Q: The target is an ArnR1-like winged helix-turn-helix domain-containing protein: MVLNSSQKLIVYALSEFYNSLNQPLTEKPVHVRTSKITFIELLETAMIISAHKRALYKNIEFLEQQKYITYRNHMIAFTAKGLKELAKINKEIECYHALKQYFQTIEKPKRKLQTVMRE

The starting binder is an antibody Fv: VH: QVQLVESGGGVVQPGRSLRLSCAASGFTLSDYVMHWVRQAPGKGLEWVAVMGFDESEKDYVDSVKGRFTISRDNSKNTLYLQMNRLRAEDTAVYYCARLNFFEPLSSDRKYYYGKAVWGQGTTVTVSS VL: DIQMTQSPSSLSASVGDRVTITCRASQGISKFLGWYQQKPGKAPKRLIYAASKLSSGVPSRFSGSGSGTEFTLTISSVQPEDFVTYYCLQYLTYPLTFGGGTKVEIK

Folding the sequences together gives this model.
């Protein structure tokens, strides 16, 4: 099963949410409780998708149905399958960061100014 | 222009029911997570219930579970709290609230999304 | 459920005093904490969200700090309109829970 971009972003956002709570990413985190409503409210705000609250709910339901995440005792948690997918996502992010850092070390050429305008 | 107006409070005997209404203007209720919060006379604030973006996403404080039901009518832009089997300890001012804990990253996304809004409250008195 | 212990339950201050109100969560809530002000007979008004971010239109004499389990609201120079009641609210998880409140009284 291949997750689409929105689904990957939701998986990554959940990992960053737990990281912000200093909560180790395990299959069943026991020290932090959050609700689906809280997580969705945060995602809606951060992602700013003008017309697609239904799409956000459907993607979260899909991740639950496909067992990337679970709802237990009022907590959203990663499954082993979810953590494997997160590892792939993090490798992709590391590649993007490495690429960005490489080009940030390159001295930028002086911008060329247009001296003649054509209509 | 953003406003919440509660109604439906009153004096009732224990065991009876009331339905509170919260009419919203200046924004669409289904775009926000909505709450009921109550305050007993001379007491602090108590959170009562939440309605998520999806009407199936609801939660309640334990003391009202099984007795109170939050609901929303999108065509009337109105939030409801059905209160059954009322008890003396349910006596309070009930507020409808858009608590908006998270602000959009872009100011263009909106002034309205980033602001908390409370109604004036409606009083429920349960006494024999 | 997350319990919020707010202290003190009341305090007395003179205009211009620095006032500090604290809330302690029974477990870590990161920065998912708000501070509310309530005038008698009125609905609450949010002052602070995300533990330290000032809500729009709130005077800069109000500030919030803390993360995890310990949080403070500070009024740097209390004004006559500030002698009202304050509540903290945790919003990490449901049920949402308020602190017991702090009444700030004129000395």

Where does it sit?

A: On a largely helical surface with adjoining loops. All structures and outcomes here are computational predictions for that interface, not measurements. Binder residues carry HC or LC, for heavy or light chain, and the rest are the target's. Numbering is sequential along each chain.

Q: Should LC Y94E be avoided?

A: Not necessarily; it's predicted to be neutral. The tyrosine rests against S35 and I37, while glutamate gives up I37 and hydrogen-bonds to S35, perhaps an even trade. The starting design remains the current lead.

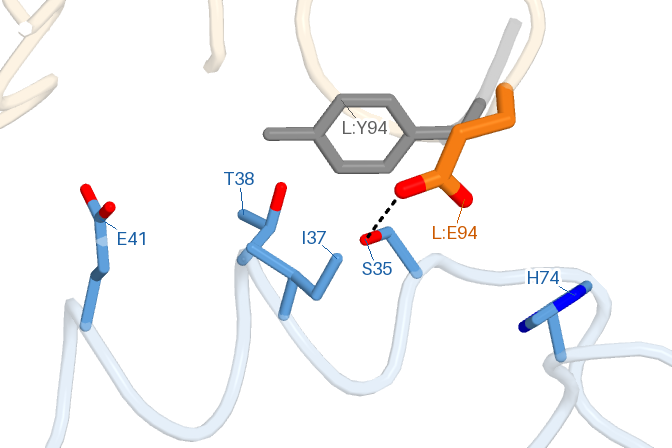
LC Y94E near S35, I37 and T38, with the old side chain gray, the new one orange and target residues blue. These views use one predicted model apiece and draw its polar contacts as dashes; a bond that most other predictions lack is treated as absent in the text.

Q: Is HC F53I/F101W better, worse or the same?

A: Far worse in prediction, with no reliable pose. HC F53 lies against I40, E41, E44, K53 and Y57, whereas HC F101 only grazes E41. Losing that well-surrounded ring is a plausible cause, but the mutations aren't separated.

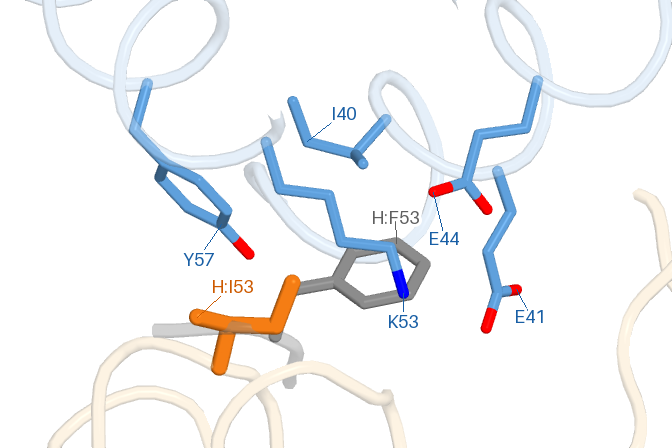
HC F53I among I40, E41, E44, K53 and Y57.

Q: Characterise the effect of HC V50L with LC Y91D/T93V.

A: Very unfavourable: modelled binding suffers and the binder's placement becomes uncertain. Beforehand, HC V50 touches I37, LC Y91 skims T38, and LC T93 contacts T34 and hydrogen-bonds to the R33 backbone. Crowding, new charge or the lost hydroxyl could each be responsible.

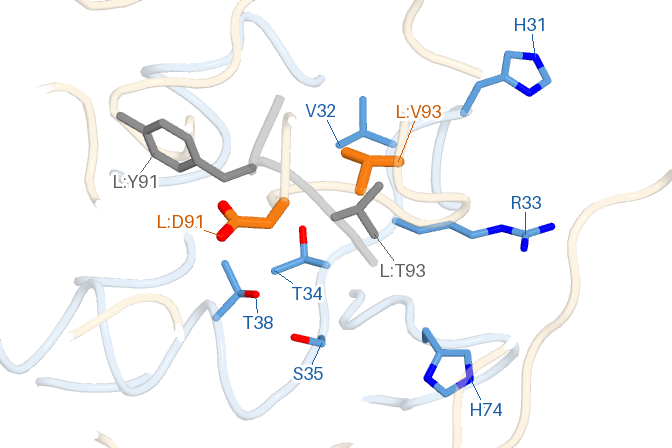
LC Y91D/T93V near R33, T34 and T38.

Q: Should HC P104L be avoided?

A: Yes, predicted binding drops sharply, leaving no trustworthy complex. The proline hardly reaches T45, so contacts don't explain this. Its rigid ring may help shape CDR-H3.

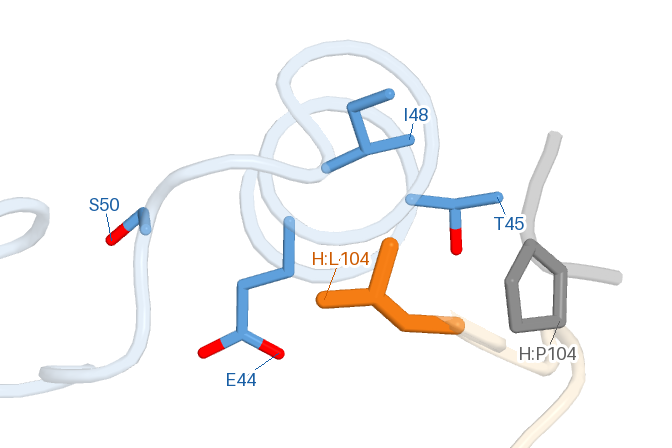
HC P104L near E44, T45 and I48.

Q: How does HC F53L/D54G/E103H compare with the current lead?

A: It is computed to be far worse, with no dependable pose. It replaces the HC F53 ring, HC D54, which leans on Y57 and bonds to it through the backbone, and HC E103, which brushes T45. Poorer packing and a looser CDR-H2 are possible, though no single mutation can be blamed.

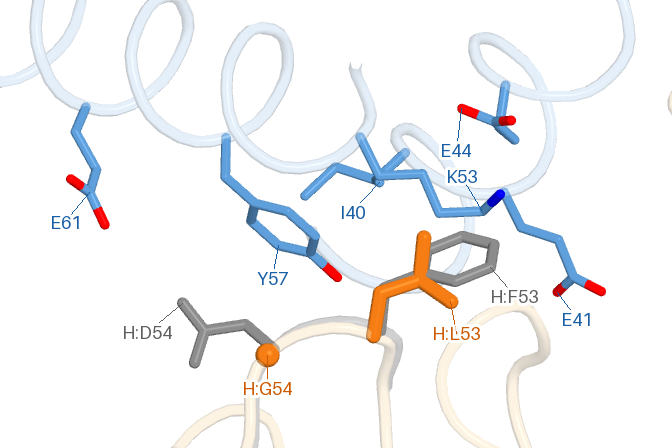
HC F53L/D54G, laid onto the earlier pose, near I40, K53 and Y57.

Q: What does HC D31F do to binding?

A: Predicted binding suffers badly, and no convincing pose emerges. The aspartate forms a salt bridge with K53. Phenylalanine cannot, but the trouble may instead be fitting a bulky, oily ring into this polar spot.

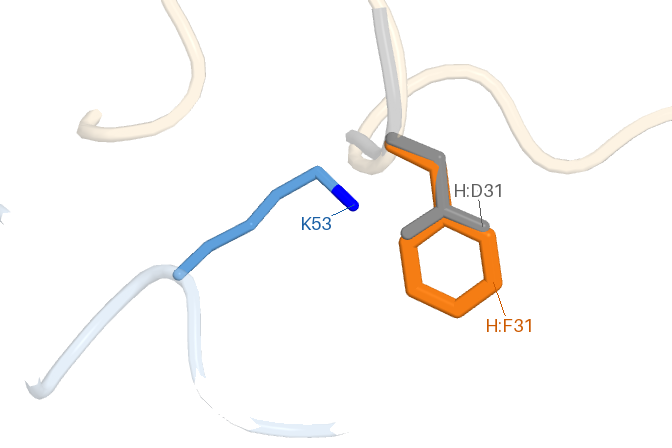
HC D31F, laid onto the earlier pose, beside K53.

Q: Should HC S106K/Y113R be avoided?

A: Not necessarily; the model finds it neutral, so the current lead stays. HC 106 makes no lasting contact either way. HC 113 exchanges packing against T45 for a salt bridge with E44, but its positive charge approaches K53, which may cancel the gain.

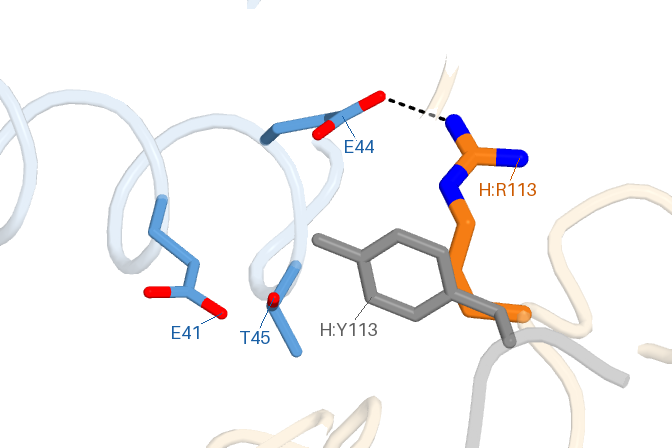
HC Y113R near E41, E44 and T45.

Q: Is LC L92V better, worse or the same?

A: Better in prediction, and it becomes the current lead. Valine keeps leucine's hydrophobic contacts with F17 and L21, though backbone hydrogen bonds to T34 and T38 disappear. Elsewhere, HC E57 gains a hydrogen bond to Y57, LC S30 meets S20, LC T93 shifts its packing to V32, and HC F102 leaves T45. The shorter side chain may let the interface settle differently.

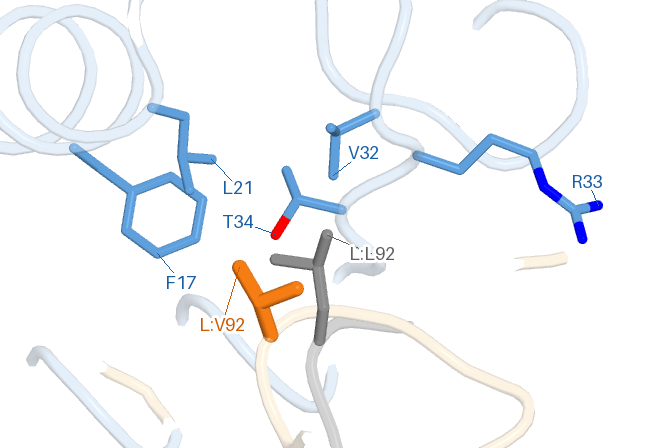
LC L92V near F17, L21 and V32.

Q: Characterise the effect of HC Y113F.

A: Neutral: expected binding is essentially unaltered, and the mutation isn't kept. Tyrosine touches T45, while phenylalanine has no persistent partner, suggesting that contact matters little.

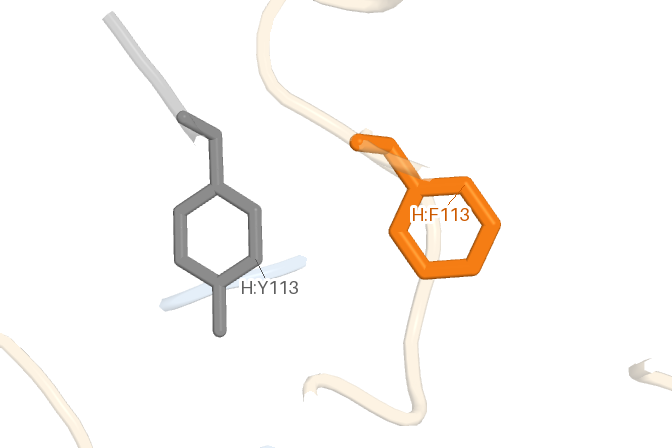
HC Y113F, with the old binder laid onto the new pose and no target residue close enough to draw.

Q: Should HC D59L with LC Y94E be avoided?

A: No, it greatly boosts predicted binding and becomes the current lead. HC D59 has no stable contact, but leucine reaches I37 and H74. LC 94 leaves I37 and hydrogen-bonds to S35 and T38, whose hydroxyls suit a carboxylate. Since LC Y94E alone is neutral in the starting design, leucine may be covering the hydrophobic surface that tyrosine vacates, though no variant isolates it.

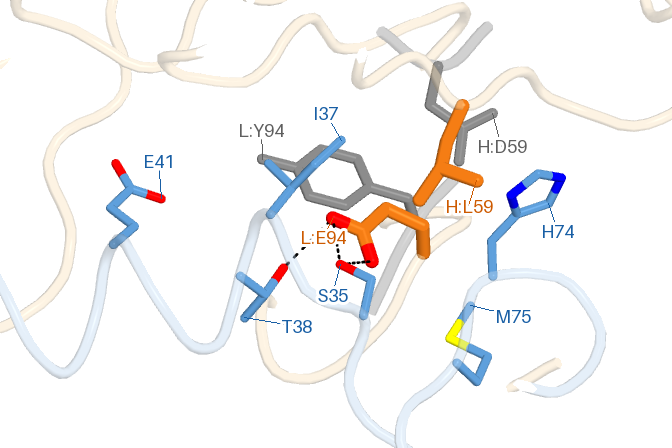
HC D59L and LC Y94E near S35, I37, T38 and H74.

Q: Is HC L105Q with LC G28Y better, worse or the same?

A: Worse, by prediction. HC L105 nestles against A46 and I48, with a backbone-to-backbone hydrogen bond to A46; glutamine retains only the A46 packing. LC 28 goes from grazing L21 to lying against L21 and N22, while HC F53 loses E44. The losses may outweigh the new contacts, but the mutations' shares are unknown.

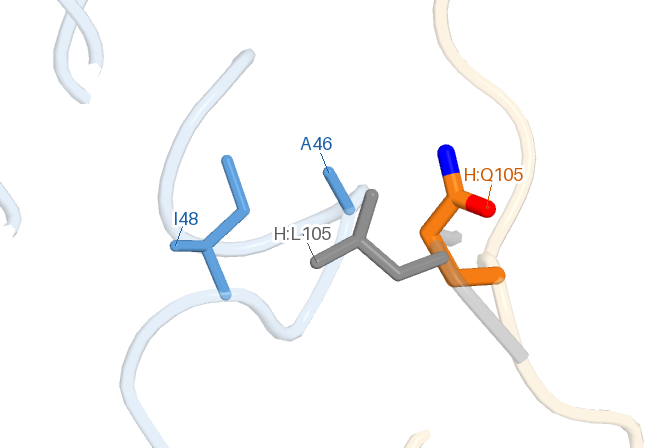
HC L105Q beside A46 and I48.

Q: Characterise the effect of HC P104V.

A: Unfavourable: computed binding weakens. Proline's faint contacts with T45 and A46 vanish, HC F53 loses E41 and E44, and HC E57 approaches the like-charged E61. As with leucine here, an indirect effect through loop shape seems likely.

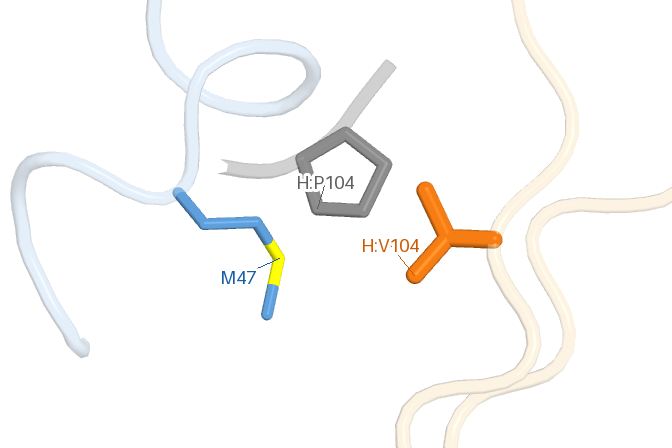
HC P104V near M47, with the old binder laid onto the new pose.

Q: Should HC D31S/F102D with LC G28Q be avoided?

A: Yes, predicted binding falls steeply, without a credible pose. In the current lead, HC D31 pairs with K53, LC G28 skims L21, and HC F102 covers T38, E41, L42 and T45. Swapping that ring for a negative charge beside E41 is a likely culprit, though unproven.

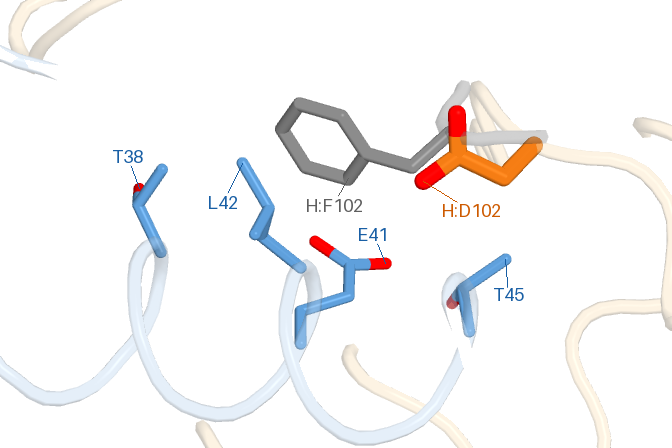
HC F102D, laid onto the earlier pose, near T38, E41, L42 and T45.

Q: How does HC D31G/F101R/L105I compare with the current lead?

A: It is predicted to bind better, and is kept. HC F101 has no regular partner, whereas arginine lies along T38 and E41, hydrogen-bonding to both and forming a salt bridge with E41. HC I105 preserves the A46 backbone bond and I48 contact. HC G31 gives up the K53 salt bridge, which therefore seems dispensable here. Arginine may drive the gain, but the three mutations arrive together.

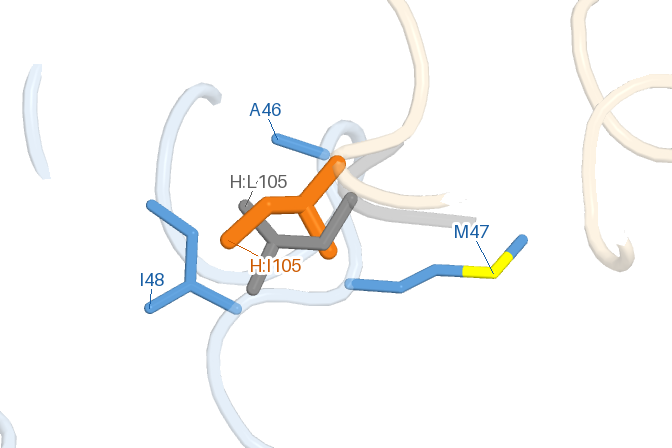
HC L105I beside A46, M47 and I48.

Q: Which design is best overall?

A: That last variant, predicted to bind far better than the start. It carries HC D31G/D59L/F101R/L105I and LC L92V/Y94E: VH: QVQLVESGGGVVQPGRSLRLSCAASGFTLSGYVMHWVRQAPGKGLEWVAVMGFDESEKLYVDSVKGRFTISRDNSKNTLYLQMNRLRAEDTAVYYCARLNRFEPISSDRKYYYGKAVWGQGTTVTVSS VL: DIQMTQSPSSLSASVGDRVTITCRASQGISKFLGWYQQKPGKAPKRLIYAASKLSSGVPSRFSGSGSGTEFTLTISSVQPEDFVTYYCLQYVTEPLTFGGGTKVEIK

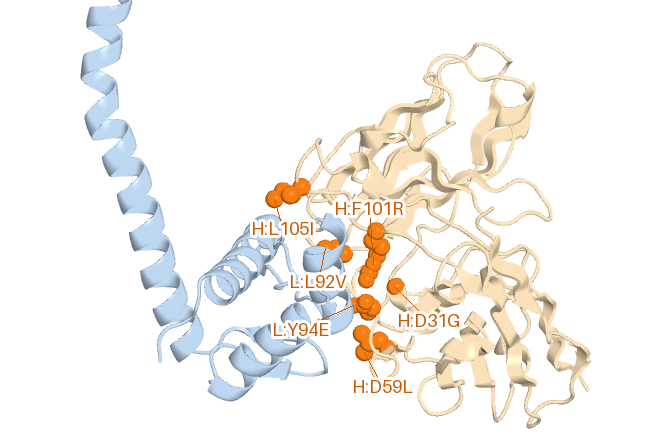
The final complex, target pale blue and binder pale orange, with side chains that differ from the start as orange spheres.

Q: What does this target want from a binder?

A: The predictions favour aromatic rings at HC 53 and HC 102 against the helical face around E41. They favour aliphatic side chains at HC 59 for I37 and H74, at HC 105 for I48, and at LC 92 for F17 and L21. The preferred polar partners are arginine at HC 101 for E41 and, alongside HC L59, glutamate at LC 94 for S35 and T38.

They argue against replacing HC P104 or putting a bulky ring at HC 31. Less certainly, because the evidence comes from combined mutations, they discourage shrinking HC F53, making HC 102 acidic or making HC 105 polar.